User: The target is a RimJ/RimL family protein N-acetyltransferase from Eubacteriales.

Target sequence: MKLEKFSDKDKGLYKELVFNEEAMKMNLGRAFTKEEAEMFFQAVLEQNAEEGVLGFYKVCVSDSGEDEFIGMGALNDNEEFGAVEIEYMLLPKFWNRGLGTELAKILIAMSKDSGYERVVAITDPDNTYSKKILAKEGFSLAKEYVNDDGEPAELYMM

Starting minibinder: MSDEEILEKLKKMDGGAFLFNRVFLSSDDVEVEREGEIVRFRRKLNDEYTFEAEYDARTEKPRHVAIIADGERIQLVGMRR

Predicted starting complex, target first:
């Protein structure tokens, strides 16, 4: 599995992911519109231009010597908990193959190498896919809350 | 609350469309405008798009986030079911 920060050349891969209704259902509840995808990709490029580990990563796997795009990983600063927040999202055809768990392990390792003492993940209470990965990787539920969008959320910490 | 305190609050907000706040409002190019009780933070992203986040100082709650494109305001709505 290979992670590389999204760059300007990768807009098409990013759009493939965020236009996928099923992939986005557990994050935003819907796919991005065209305007949302264009603008959030500008935010991705901006964050990725800063030095260091924080940012948004395209995720590829090598199969028969070819790289195949499978989704996205992200590392963000969580100032409230003095932690790195990990995020991951795979295209649905790559679910249930252990690839989400592998990605989570890599993001955790990258977070610890950044010098943060804590790693957190925030998920919808109904996202059983993500919660299975988090449990397997040794996260524990640390906080249940309603986010600023009025949606229930759970914060996991290791 | 000062405009700076409101800006920092908006940048730390969680969920839905407010995730754009954290990324876009972390720039030195953010401009602020007050119109009565509404405080607007705007940032030009490029020649086409301007990001806007609104805060209601009376209710002490965020309002909408929006994109301004070609003079038209497009509200972003975070929705999960």

Model: All the structures and binding outcomes discussed here are computational predictions, and none comes from an experiment.

User: What happens with the binder substitutions F24Y+R43L?

Model: This candidate is less likely to bind, by the model. In the starting binder, helical F24 rests against the target's M39 and A43, while R43, on a strand, forms a salt bridge with target E46. Tyrosine adds a polar hydroxyl and leucine removes the charge. No reliable pose emerges, so their effects cannot be separated. The start remains the working design.

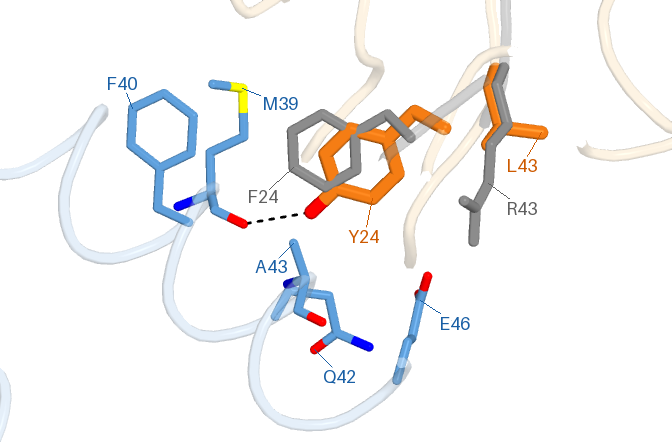
F24Y+R43L near target M39, A43 and E46, with old side chains in gray, new ones in orange and target residues in blue. These views use one predicted model apiece and draw its polar contacts as dashes; the text counts only contacts that most of the models share.

User: What about F24Y+N46L?

Model: The model again makes binding less likely, and it cannot place the binder with confidence. The binder's N46 lies in a loop with no consistent target contact. Suspicion falls on the recurring F24Y, though N46L could matter through the binder's own fold.

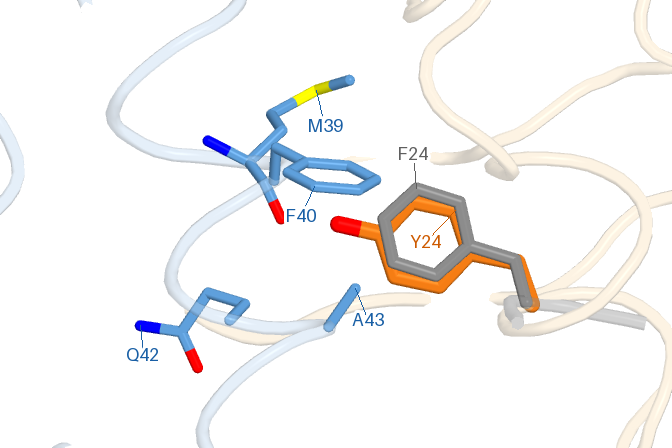
F24Y overlaid on the working design's pose, beside target M39, F40, Q42 and A43.

User: How does D14N+Y49F fare?

Model: It is predicted to be less likely to bind. Binder D14, in a loop, hydrogen-bonds to target Y145, touches N147 and uses its backbone to bond with D148. Binder Y49, in another loop, leans on target M39. The substitutions remove a charge and a hydroxyl, but without a dependable pose it is unclear which matters.

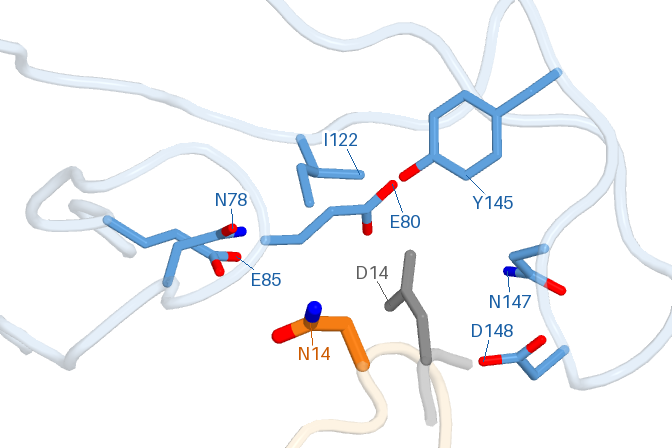
D14N among target residues including Y145, N147 and D148.

User: And D14R alone?

Model: Binding becomes less likely in the model. Arginine forms a salt bridge with target E85 and keeps a backbone hydrogen bond to D148, but gives up the contacts with Y145 and N147. A positive charge looks attractive amid so many acidic residues, yet the new pairing apparently does not repay what is lost.

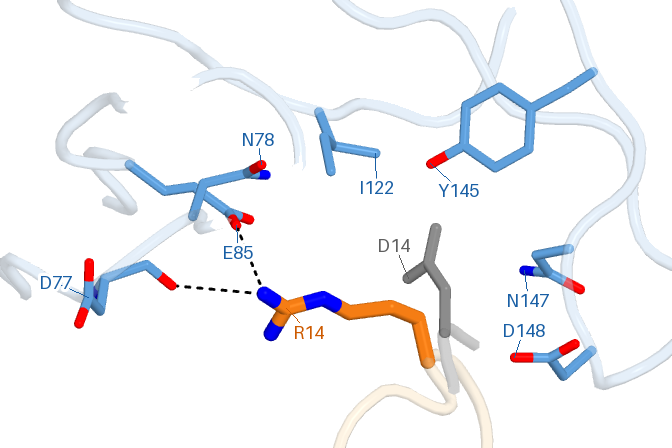
D14R with target E85, Y145, N147 and D148.

User: What does D14H+F24D do?

Model: By the model, this candidate is far less likely to bind, and its position on the target is uncertain. Histidine replaces the binder's acid at target Y145, and aspartate replaces the ring against target M39 and A43. A charge on that nonpolar patch is plausibly costly, though both substitutions may contribute.

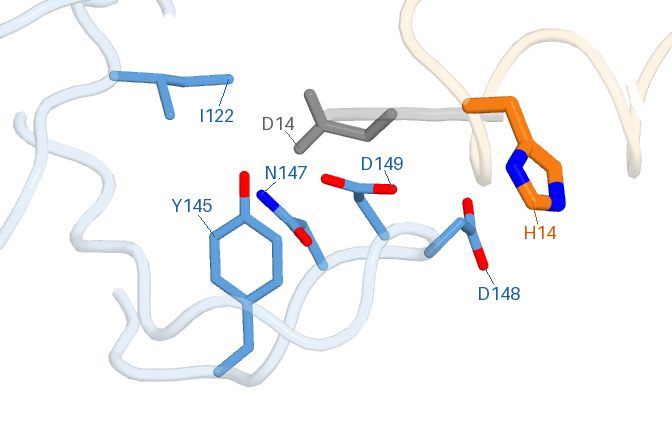
D14H superimposed on the working design's pose, near target Y145, N147 and D148.

User: What comes of F18I+L76V?

Model: The predicted likelihood of binding hardly moves. The binder's helical F18 lies against target D148 and D149, whereas isoleucine reaches only D149. Binder L76, on a strand, touches target M39, while the shorter valine merely grazes E36. Binder D14 also shifts its packing from target N147 to Y145. Neither original side chain seems essential, but with no gain the working design stays.

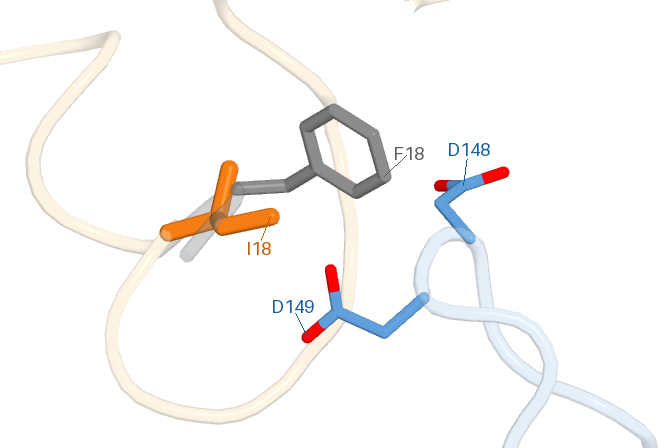
F18I beside target D148 and D149.

User: What does F24Y do by itself?

Model: It leaves the binder less likely to bind, according to the model. The tyrosine still touches target A43 and hydrogen-bonds to the backbone at M39 and A43, but loses phenylalanine's packing against M39. Binder D14 gains some packing with target Y145. A helix backbone already has hydrogen-bond partners, so the new bonds may be worth less than the lost nonpolar contact. F24Y could thus account for the earlier paired results, without clearing its partners.

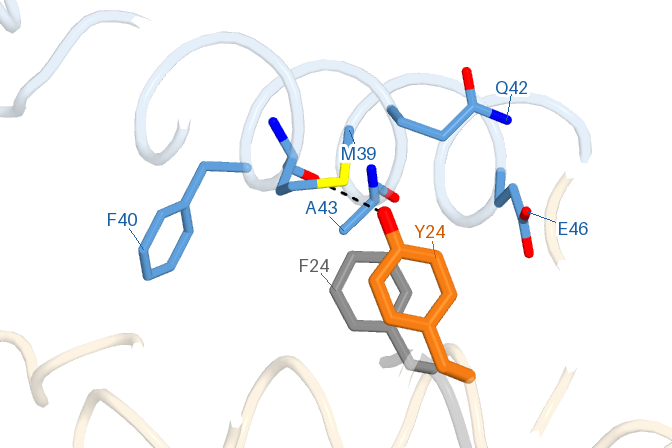
F24Y against target M39, F40, Q42, A43 and E46.

User: How about D14M+F20Y?

Model: The model rates this pair far less likely to bind. Methionine cannot reproduce the hydrogen bond that the binder's aspartate makes with target Y145. Tyrosine adds a hydroxyl to the binder's helical F20, which sits against target F40. Either could be harmful, and there is no trustworthy pose to decide between them.

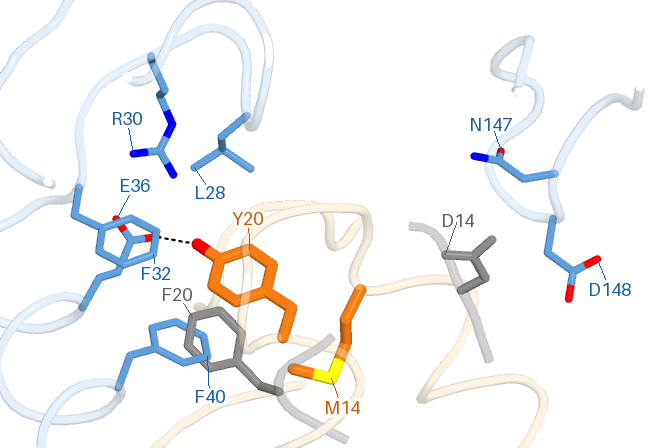
F20Y and D14M, with target residues including F40, N147 and D148.

User: And F20L+L76V?

Model: This candidate is more likely to bind, by the model. Binder L20 touches both M39 and F40 of the target, where phenylalanine touches only F40. Binder V76 again gives up target M39 and just brushes E36, while the neighboring V77 gains contact with target F40. A branched, flexible side chain may fit between M39 and F40 better than a flat ring, although neither substitution appears alone. Both carry forward into the new working design.

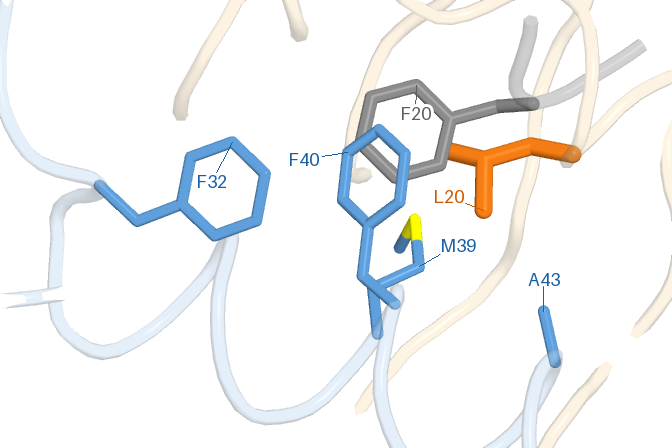
F20L beside target F32, M39, F40 and A43.

User: On that background, what does F24Y+V77Y give?

Model: Predicted binding is far less likely, with no settled pose. Binder F24 now contacts target M39, Q42, A43 and E46, and binder V77, in a loop, touches target F40. F24Y is already unfavorable on the starting design, and a much bulkier residue at 77 may add crowding.

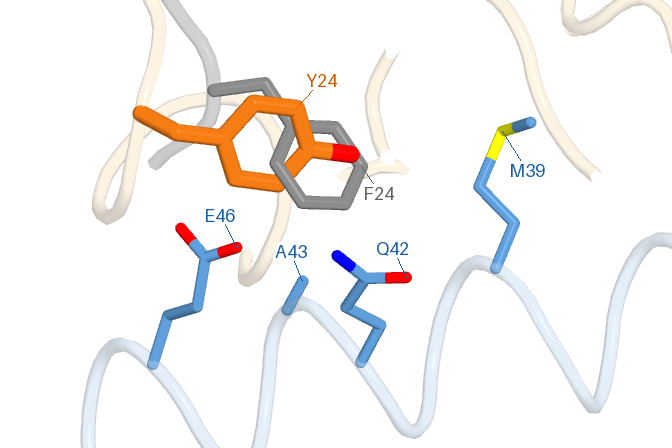
F24Y laid onto the working design's pose, by target M39, Q42, A43 and E46.

User: What about K11Q+Q75E?

Model: These make binding far less likely in the model, which finds no convincing placement. Binder K11, in the first helix, has no regular target contact, but Q75, on a strand, packs and hydrogen-bonds with target T33 and E36. Glutamate loses the amide's hydrogen-bond donor and would put a negative charge beside E36. That is a plausible cause, though K11Q also makes the binder more negative toward an acidic surface.

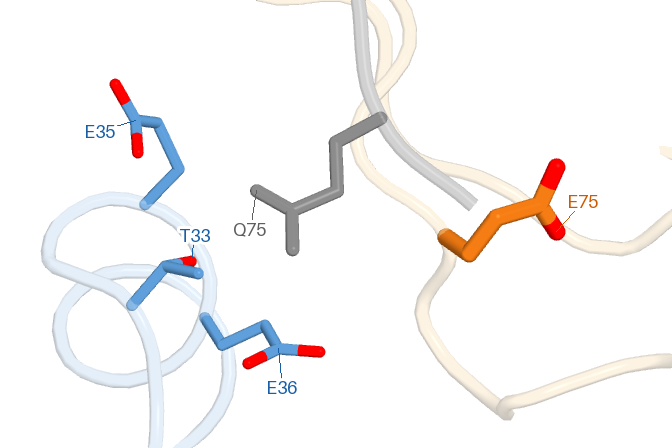
Q75E overlaid on the working design's pose, next to target T33, E35 and E36.

User: How does L45S+P62N turn out?

Model: It is far less likely to bind, the model predicts. The binder's loop residue L45 covers part of target M39, a job that small, polar serine is poorly suited to. Binder P62 sits in a strand without lasting target contact, so replacing it might instead disturb the fold. The pose is too uncertain to test either idea.

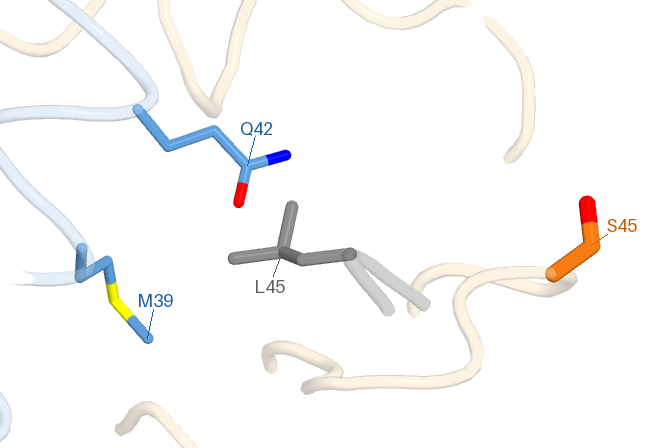
L45S superimposed on the working design's pose, near target M39 and Q42.

User: What is the effect of G78H?

Model: The candidate is about as likely to bind as the working design, by the model. Binder G78, in a loop, makes a backbone hydrogen bond to target E36, whereas histidine only skims R30. Binder V77 loses target F40, and binder R22 gains a hydrogen bond to the backbone of target D77. These changes may offset each other, and G78H is not kept.

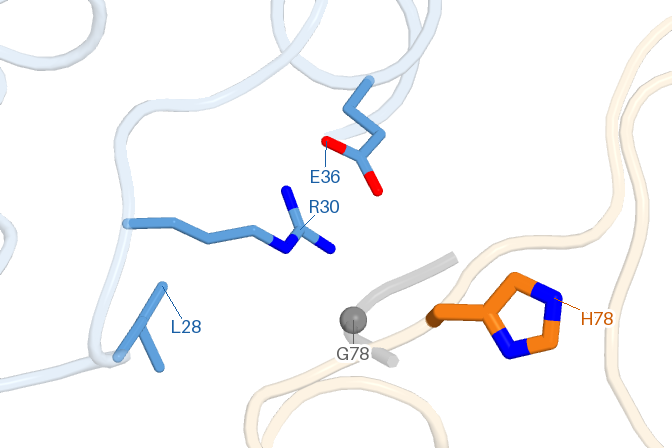
G78H near target L28, R30 and E36.

User: And L7K?

Model: The model finds it more likely to bind. Neither leucine nor lysine at this position in the binder's first helix keeps contact with the target. Elsewhere, binder I67 gains contact with target E36, and binder D14 loses its backbone-to-backbone bond with target D148. The contacts do not explain the gain, although added positive charge might suit the acidic target. L7K joins the working design.

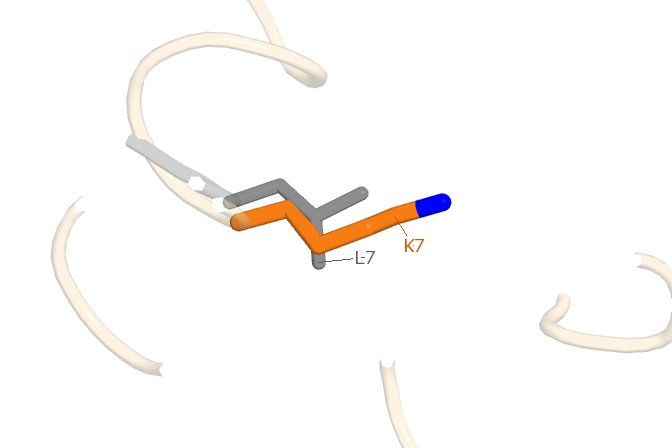
L7K, with no target residue close enough to be drawn.

User: What happens with L20Y+R80K?

Model: Binding is predicted to be far less likely. At binder position 20, tyrosine keeps target F40 and reaches A43 and F56, but leaves M39. Near the binder's end, R80 hydrogen-bonds to the backbone of target N27 and lies against L28 and E151, while lysine scarcely meets L28. Lysine preserves the charge but lacks arginine's broad, flat bonding group. Binder D14 also rearranges its contacts with target Y145 and D148, so no single loss can be blamed.

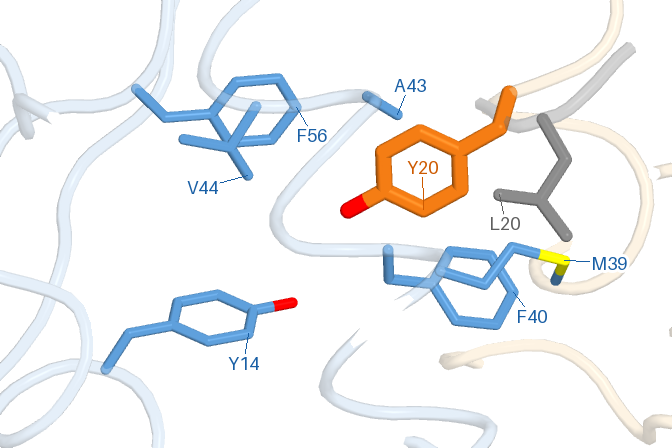
L20Y among target M39, F40, A43, V44 and F56.

User: What does D14E+F18W do?

Model: The pair makes the binder more likely to bind, by the model. Binder E14 retains the hydrogen bond to target Y145, the contact with N147 and a backbone bond to D148, and adds packing against Y145. It loses a bond to the D148 backbone and, like aspartate, sits close to that residue's negative charge. Binder F18 has no stable contact in the working design, but the larger tryptophan reaches F56 and N76 on the target's strands. Extra reach may help at both positions. The credit cannot be divided, and both substitutions enter the working design.

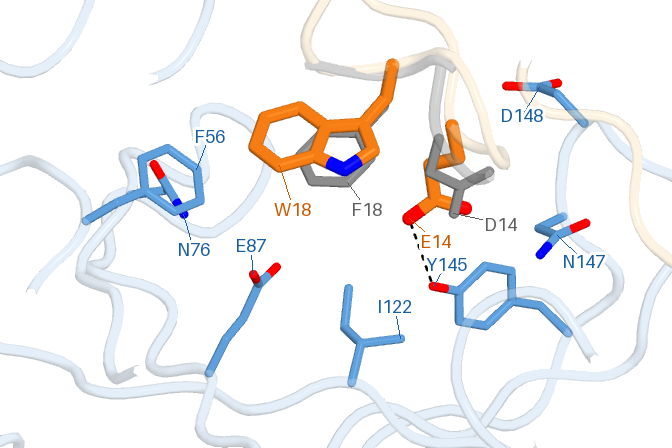
D14E+F18W with target F56, N76, Y145, N147 and D148.

User: How does L20H fare?

Model: By the model, it is far less likely to bind. Histidine exchanges leucine's contact with target M39 for A43 and F56, while keeping F40. Binder W18 leaves target F56 and N76 and hydrogen-bonds to D149, and binder L19 loses target A43. New contacts from binder E14 and I74 evidently do not compensate. This lone substitution suggests that a polar ring fits the nonpolar site poorly and displaces its neighbors.

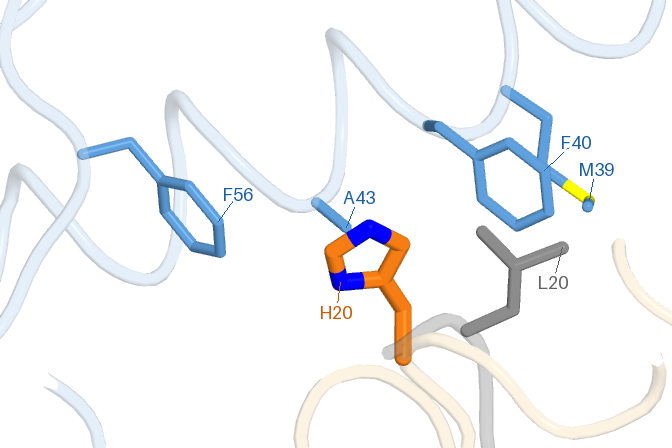
L20H beside target M39, F40, A43 and F56.

User: What about M13N+Y49H?

Model: The prediction is that binding becomes far less likely. Asparagine at the binder's loop position 13 still touches target D148, as methionine does, but the adjacent E14 loses target Y145 and N147. Binder Y49 lies against target E35 and E38, and histidine keeps only E38. Binder I74 and V76 pick up target E35 and E36. The disruption at E14 may be the main cost, though its cause is not isolated.

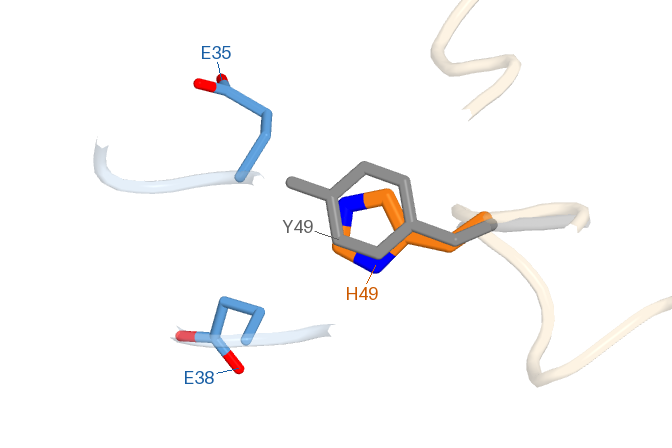
Y49H next to target E35 and E38.

User: And W18F+L20F?

Model: Restoring these starting residues leaves the candidate far less likely to bind, in the model. Binder F18 touches target D148 instead of F56 and N76, and binder F20 touches target F40 and A43 but not M39. Binder L19 loses target A43 and F56, and V23 loses target E46, even as E14 gains backbone bonds to target D148 and D149. The binder's helix appears to seat less well, supporting W18 and L20 as a pair.

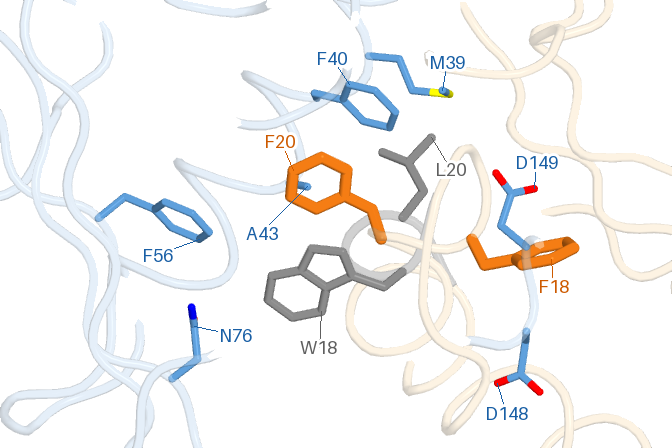
W18F+L20F with target M39, F40, A43, F56, N76 and D148.

User: Which design comes out best overall?

Model: It is the working design carrying L7K+D14E+F18W+F20L+L76V. The model rates it far more likely to bind than the start and is confident about its interface.

Final sequence: MSDEEIKEKLKKMEGGAWLLNRVFLSSDDVEVEREGEIVRFRRKLNDEYTFEAEYDARTEKPRHVAIIADGERIQVVGMRR

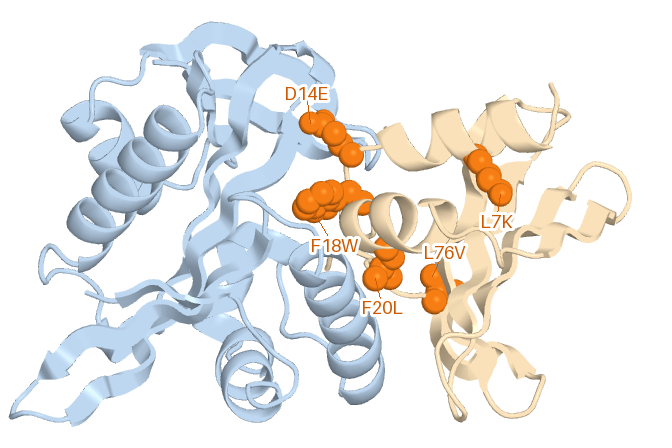
The whole final complex, with the target in pale blue, the binder in pale orange and side chains that differ from the start as orange spheres.

User: What does this target want from a binder?

Model: The predictions favor nonpolar cover over the target helix bearing M39, F40 and A43. Binder L20 and F24 supply it, joined by L19, V23, L45 and I67. Leucine suits position 20, where every modelled ring misses M39, and phenylalanine suits 24 better than tyrosine. Tryptophan at binder position 18 extends the contact to target F56 and N76.

Around that patch, they favor an acidic residue at binder position 14 that bonds to target Y145, with glutamate preferred in the company of W18. The best design also keeps binder R43 paired with target E46, Q75 bonded to target T33, and Y49 against target E35 and E38. Its R80 bonds to target N27 and D124, and its R81 to target E21. The evidence for these positions is weaker, since they change only in pairs or not at all. Lysine is favored at binder position 7 despite making no steady contact.

The predictions argue against rings at binder position 20, polar groups at 24 and arginine at 14, and more tentatively against an acid at 75 or serine at 45. Here, a new hydrogen bond or salt bridge is no assurance of better predicted binding when it costs an existing contact.